Designing a minibinder against a Burkholderia GYD domain-containing protein

The surface covered by the binder ran from one helix of the target, across a neighbouring strand, to a short helix and tail at the C terminus. It was largely hydrophobic, with several charged side chains alongside. The target was a GYD domain-containing protein from an unclassified Burkholderia, and the binder was a 92-residue miniprotein that met it with two helices. All structures and binding effects described here were computed, not measured.

Target sequence: MPTFVRLTRLSPDAVKTPEKLAELEHRAVHRLQKTCGQIEWLHNFALMGRYHYLDIFTAPDLDTAFRISAGMRTLGHASVEVFPALEWKAFKALVASID

Starting binder: HDDDDDGGGDDDEVERLLRKLFKFLRIMARRSIDALRRIIAESDDPEEAEAARELLANKIENYVDTVRELSGENGLLELDEEFADRFLRENN

Structure prediction before any mutation:
Amino acid sequence: MPTFVRLTRLSPDAVKTPEKLAELEHRAVHRLQKTCGQIEWLHNFALMGRYHYLDIFTAPDLDTAFRISAGMRTLGHASVEVFPALEWKAFKALVASID
Amino acid sequence: HDDDDDGGGDDDEVERLLRKLFKFLRIMARRSIDALRRIIAESDDPEEAEAARELLANKIENYVDTVRELSGENGLLELDEEFADRFLRENN
């Protein structure tokens, strides 16, 4: 299954309310399980910078990866960026195959 | 050893790798835009469709910004500025 990287920046309102942050995370996980049960989380990191979460996960396709990220956006407390990603060895093989 | 690649080899290899990398980035940008357009077109959830439109706009802007930055810095993407302009027209 393809790998994706997600960077999440929480709004100031979400950061100010730790209980709200925990609730948002729980609702996001529930929505992901409801929408797609094919997600495998490889890594979930908190970040100490401009972005607040780094998630690395597998999903069956781009549509699924974006749907989970759209779910976070609709909660109104985060912005997300989603990137298809390849392990470096797989990336080199793919680039070698492009004419 | 039967290698004949000693004339400026490192710079030529880096340029070739960068051109392949940019080709890959274009393919992935197009695939990402296509996926987001499918969600916008097929979603029964207005909030999901609106969020997908915002993600789409961000993807287009980031790709165009990347192409313009690399074209101005390295000249490797000068031919791709026309692609970026067409990309914006076809996905607005």

Each candidate was made by changing one or two binder residues in the template, meaning the best design up to that point. The starting binder served as the first template.

The first candidate, F24Q/L36P, altered the binder's first helix, where F24 lay against target F91, L94 and I98, and L36 against target F66. The predicted verdict was a loss. No reliable bound arrangement emerged. Glutamine put a polar group on a hydrophobic patch and proline tends to break helices, so either change could have been responsible.

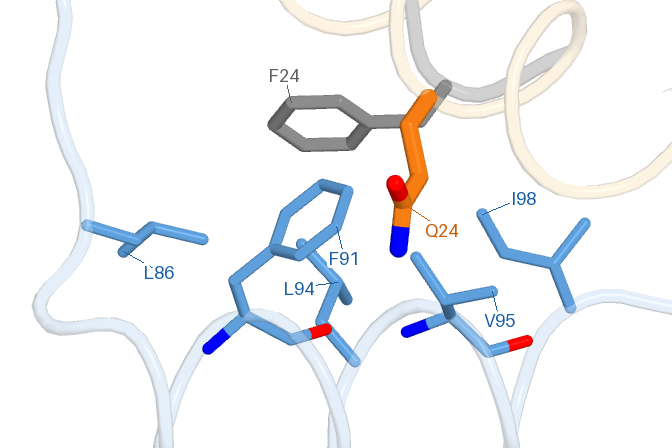
F24Q overlaid on the template's pose near target F91, L94 and I98, with the old side chain in gray, the new one in orange and target residues in blue. Each close-up shows one of several predicted models, with close polar atoms joined by dashes; the text counts only contacts that most of the models share.

K23D reversed the charge of a first-helix lysine that rested on I98 in the target's tail. What it did, in essence, was leave predicted binding as it was. The aspartate made no lasting contact, while binder N62 gained a hydrogen bond to target E81. Either the lysine mattered little or the new bond made up for it.

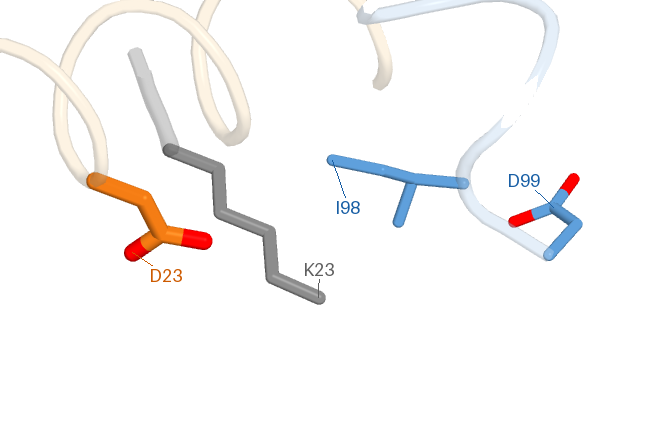
K23D beside target I98 and D99.

A35M enlarged a first-helix alanine that sat among target L62, D63 and F66. The variant was predicted to bind the target worse. It could not be placed on the target with confidence, plausibly because a space that fitted a methyl group had no room for methionine.

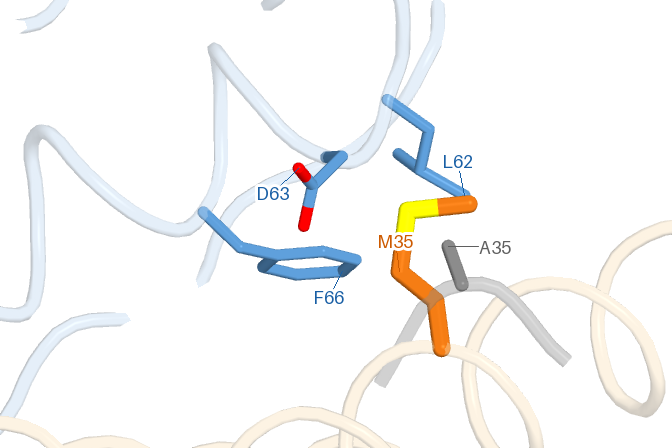
A35M with target L62, D63 and F66.

K23A trimmed the binder lysine that touched target I98. The computed verdict was neutral. Alanine, like aspartate, held no steady contact, and this time no new bond appeared elsewhere. Together the two results suggested that K23 contributed little in the starting binder.

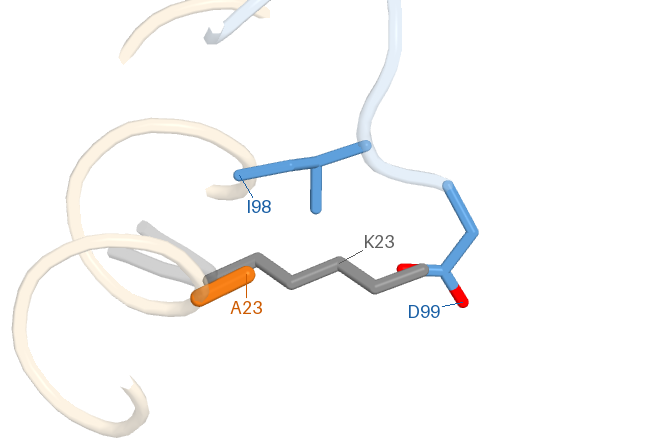
K23A near target I98 and D99.

F24I/M28Y changed residues one turn apart on the first helix. F24 had touched target F91, L94 and I98, and M28 had touched P84 on the target's strand. What the pair did was boost predicted binding, and it became the template. I24 kept the phenylalanine's partners and added target V95, while Y28 reached past target P84 to L86. Wider coverage of the hydrophobic surface probably helped, although neither change could be credited separately.

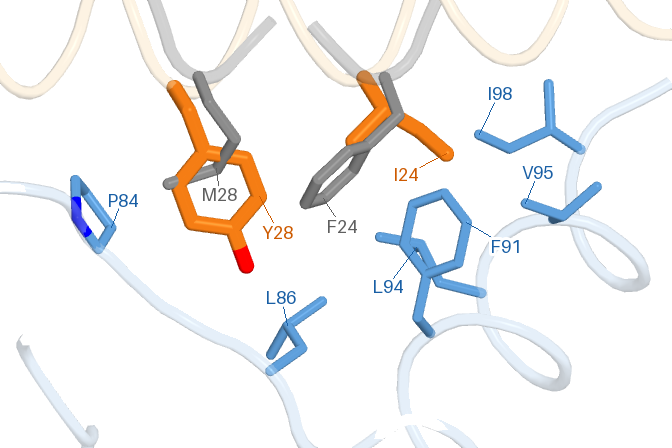
F24I/M28Y with target P84, L86, F91, L94, V95 and I98.

I24L replaced the new isoleucine, which contacted target F91, L94, V95 and I98, with its isomer. The variant was expected to bind about as well, and I24 stayed. Leucine retained only target L94 and I98, and a salt bridge from binder E48 to target R31 disappeared. The patch apparently tolerated either branching pattern in an aliphatic side chain of this size.

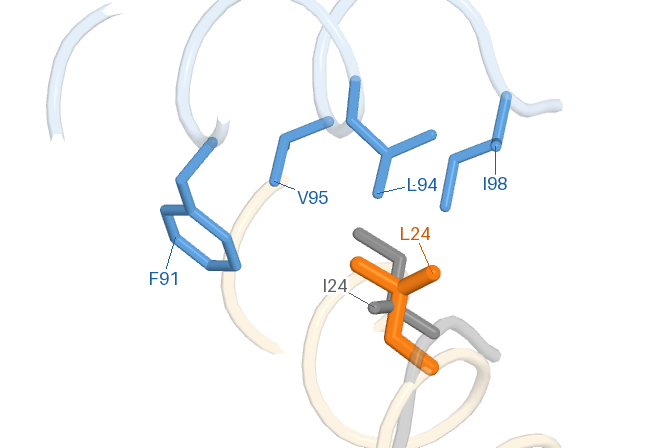
I24L against target F91, L94, V95 and I98.

L55M lay on the binder's second helix, where leucine only grazed target F66, A70 and V80. The predicted verdict was a gain, and M55 entered the template. Methionine settled against target F66 and A70. Its longer, unbranched chain probably reached a hydrophobic surface that leucine could not quite meet.

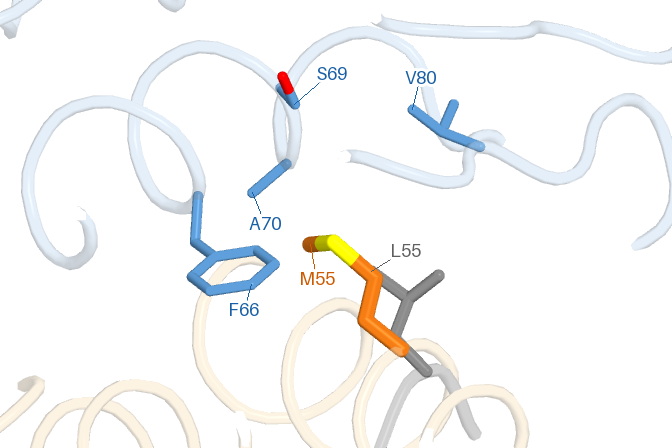
L55M among target F66, S69, A70 and V80.

I39L/G72R made a change in each binder helix. I39 had rested on target D63, F66 and R67, whereas G72 had no regular partner on the target. The effect was a large boost in predicted binding, and both changes were carried forward. L39 touched target F66 and R67, R72 formed no stable contact, and binder I24 lost touch with target F91. These contacts did not explain the gain. Leucine and arginine both favor helices more than the residues they replaced, so a steadier binder was one possible reason.

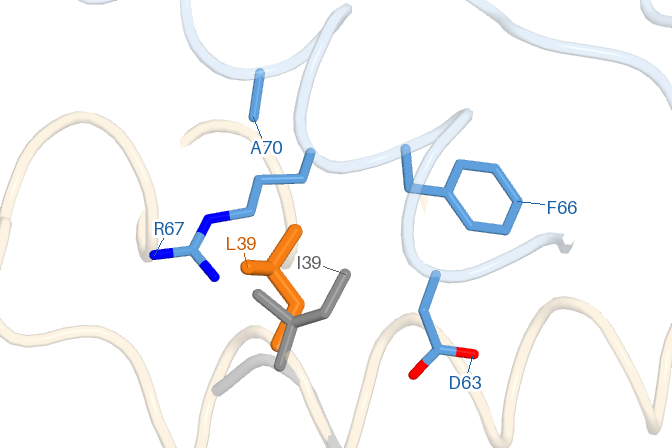
I39L with target D63, F66, R67 and A70.

S32Y put a large aromatic residue in place of a first-helix serine that lay against target F66. The variant was predicted to bind far worse. No dependable complex was obtained. The likely reason was crowding, with the helix passing too close to the target's phenylalanine to admit another ring.

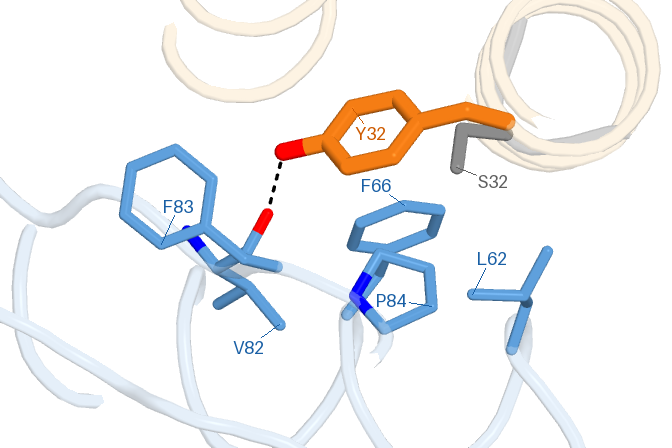
S32Y near target L62, F66, V82, F83 and P84.

K23D/S32L changed the same serine beside target F66, along with the lysine that now both touched target I98 and hydrogen-bonded to the backbone of target D99. The computed verdict was a large loss. D23 lost those contacts, although binder K20 gained a salt bridge to D99. L32 met target L62, F66 and P84, but binder A35, E54 and K59 lost their packing against target D63, R73 and F66, respectively. Because K23D had been neutral on an earlier template, suspicion fell mainly on the leucine, which may have won its own contacts by displacing others.

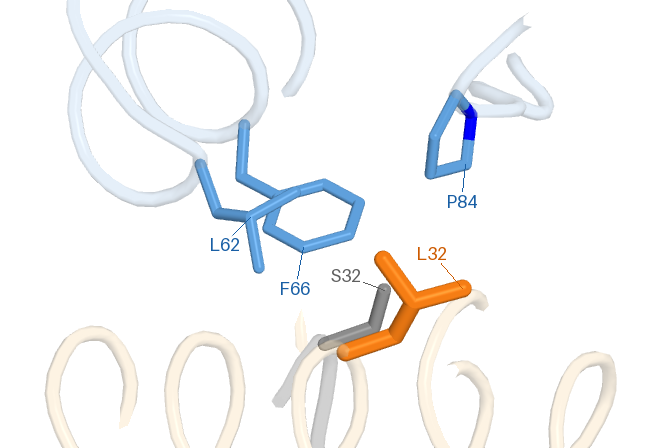
S32L against target L62, F66 and P84.

K20H/E48V replaced two charged binder residues. K20, on the first helix, had lain along target V95 and I98, and E48, on the second, had formed a salt bridge with target R67. What the pair did was sharply reduce predicted binding. H20 touched target I98 and D99, and V48 touched target T74 in place of the bridge. Binder R16 paired with target D99, but binder K23 let go of the tail and binder E54 no longer packed against target R73. The lost charge pair, the rearrangement at the tail, or both could have accounted for the decline.

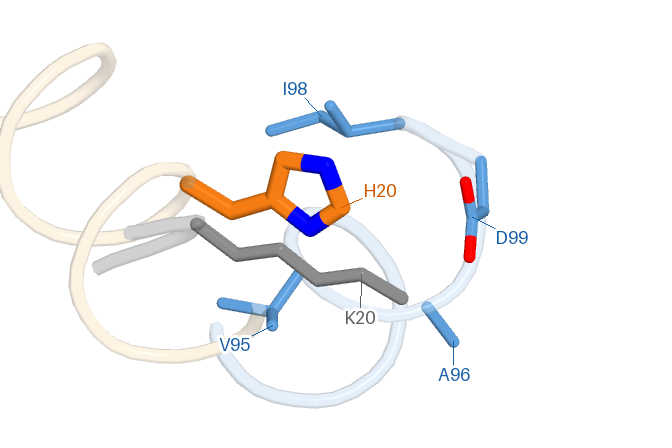
K20H beside target V95, A96, I98 and D99.

A35H/A51D enlarged an alanine on each binder helix, A35 facing target L62, D63 and F66, and A51 facing target A70 and R73. The variant was expected to bind much worse. H35 hydrogen-bonded to target D63, while D51 formed a salt bridge with target R73 and hydrogen bonds to the target backbone at G71, M72 and R73. However, binder R38 lost its salt bridge to target D63, and binder E54 and K59 lost packing contacts. The new polar bonds probably failed to repay the cost of shedding water and fitting larger groups into close quarters.

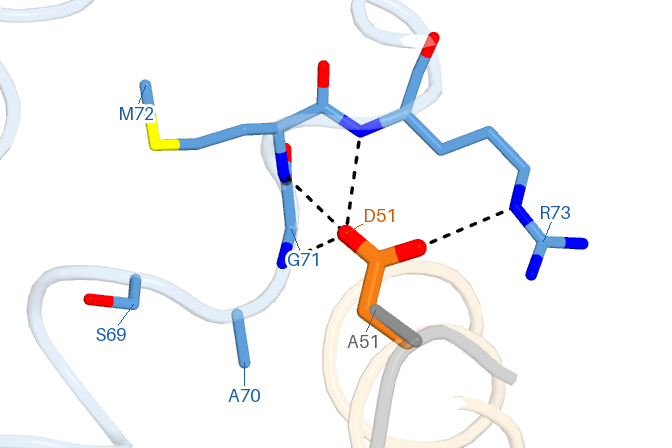
A51D with target S69, A70, G71, M72 and R73.

I24E/D45T changed the isoleucine that sat on target L94, V95 and I98, together with a binder loop aspartate that brushed target T74. The predicted verdict was a heavy loss. The position of the bound variant was uncertain, so no new contacts could be assigned. Placing a carboxylate against hydrophobic side chains seemed the likelier cause, though the loop change was not tested alone.

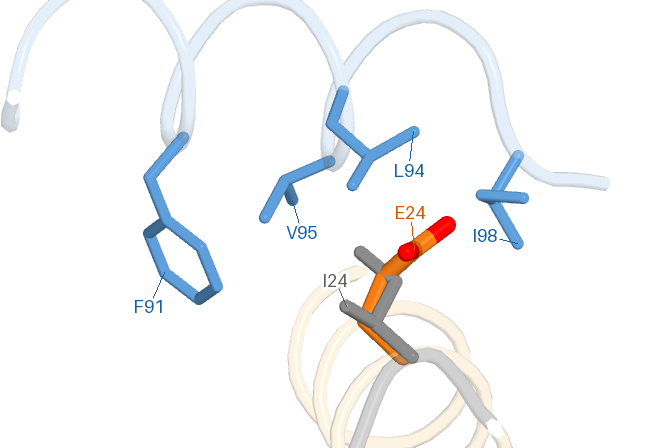
I24E overlaid on the template's pose near target F91, L94, V95 and I98.

S32T/I40V made two conservative changes in the first helix, where S32 touched target F66 and I40 had no consistent contact with the target. Their effect was to reduce predicted binding greatly. T32 still met F66, V40 gained no partner, and binder I24 regained target F91, but binder A35 and K59 both came away from F66. Even one extra methyl group at position 32 may have been too much, although V40 could also have weakened the binder's own fold.

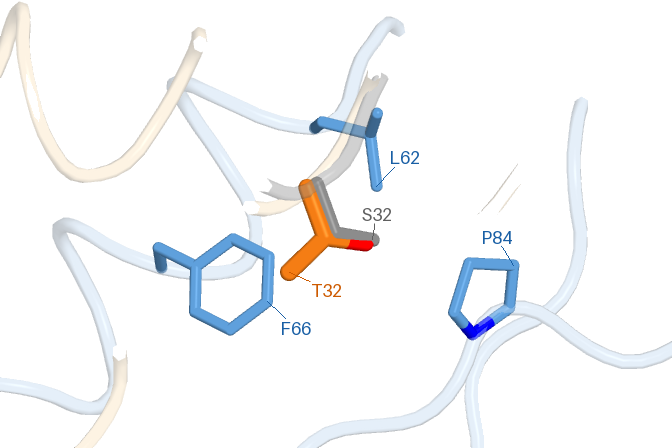
S32T with target L62, F66 and P84.

A35Q/N62A replaced the alanine next to target L62, D63 and F66, and a second-helix asparagine that only skimmed target E81 and F83. The variant was computed to bind far worse. Q35 kept the alanine's neighbours and hydrogen-bonded to target D63, while binder A62 made no lasting contact. As in the candidate with histidine here, binder R38 lost its bridge to D63 and binder K59 left target F66. The repetition suggested that a larger residue at position 35 disturbed the surrounding interface, though N62A may have contributed.

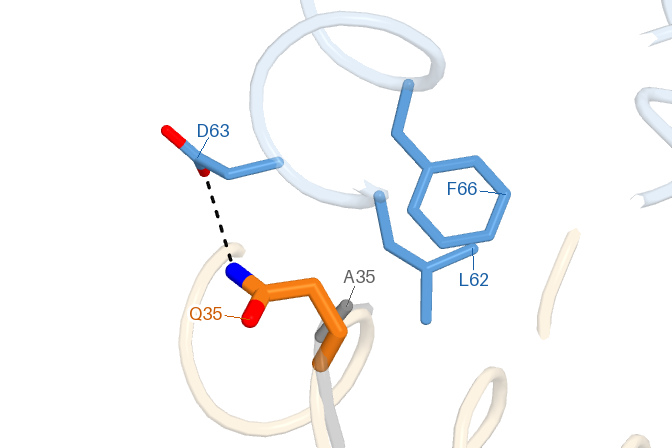
A35Q among target L62, D63 and F66.

L39M exchanged the binder leucine lying on target F66 and R67 for a more flexible side chain. The modelled verdict was neutral, and the template kept L39. Methionine had the same partners, and binder I24 again touched target F91. The site appeared to accept either of these similarly sized, helix-favoring residues.

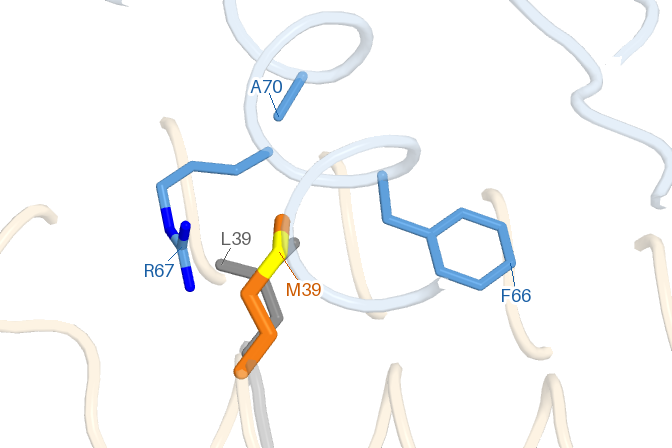
L39M beside target F66, R67 and A70.

M55N put a short polar residue where binder M55 had covered target F66 and A70. What it did was reduce predicted binding. N55 hydrogen-bonded to target S69 but gave up the methionine's packing, and binder A35 lost contact with target D63. New contacts from binder E48, A51 and N58 evidently did not compensate. Taken with L55M, this suggested that the position rewarded hydrophobic reach more than a hydrogen bond.

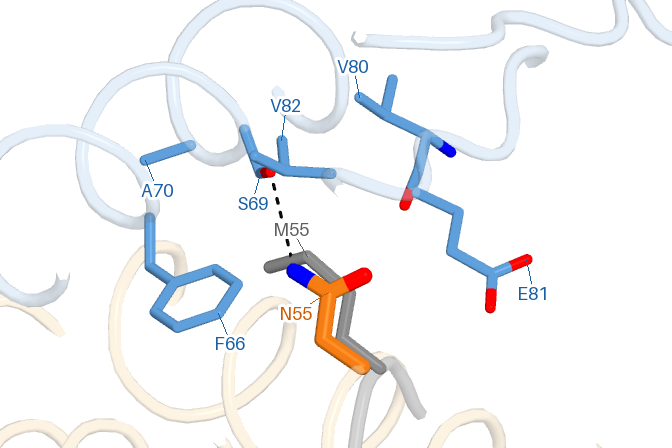
M55N with target F66, S69, A70 and V80.

I24F/D45A restored the original phenylalanine where I24 touched target L94, V95 and I98, and removed the loop aspartate that lightly met target T74. The variant was predicted to bind worse. F24 added target L86 and F91 to the isoleucine's partners, A45 had no steady partner, and binder E54 lost its packing against target R73. A wider set of contacts thus did not ensure a better design. The ring may have shifted the binder, or the loop may have depended on its aspartate.

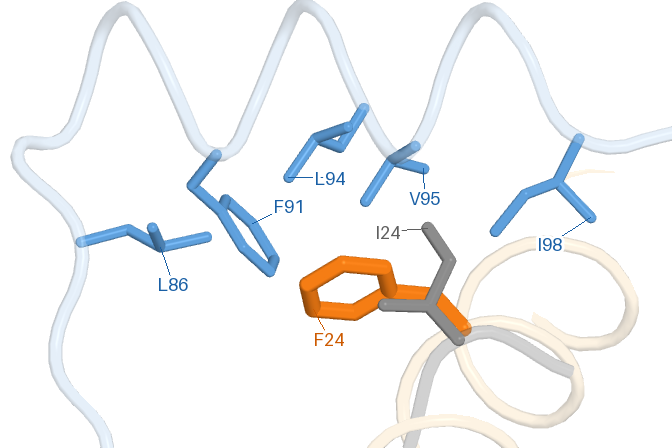
I24F against target L86, F91, L94, V95 and I98.

The best design overall was the template carrying F24I/M28Y/I39L/L55M/G72R. It was predicted to bind far better than the starting binder, and its interface was modelled with confidence.

Final binder: HDDDDDGGGDDDEVERLLRKLFKILRIYARRSIDALRRLIAESDDPEEAEAAREMLANKIENYVDTVRELSRENGLLELDEEFADRFLRENN

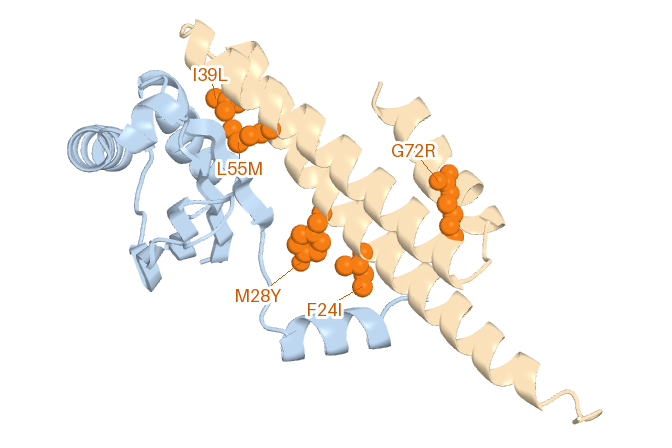
The whole final complex, with the target in pale blue, the binder in pale orange and the side chains that differ from the start as orange spheres.

The predictions favored a binder that closely surrounded target F66, using binder S32, A35, L36, L39, M55 and K59. Positions 32 and 35 did best as serine and alanine, since every candidate that enlarged either fared worse. Position 39 accepted leucine or methionine, and position 55 preferred methionine to leucine or asparagine. Toward the target's C terminus, the favored arrangement was isoleucine or leucine at binder position 24, with Y28 lying over target P84 and L86. Binder K23 was replaceable, at least in the starting design.

Around this hydrophobic centre, the best design kept salt bridges from binder R38 to target D63, binder E48 to target R67, and binder E47 and E54 to target R73. It also kept a small A51 against target A70 and R73, and a hydrogen bond from K59 to the backbone of target V82. The predictions argued most directly against bulk at positions 32 and 35 and a short polar residue at 55. Paired changes also cast doubt on polar or charged residues at 24, proline in the first helix, and new contacts gained at the expense of existing salt bridges.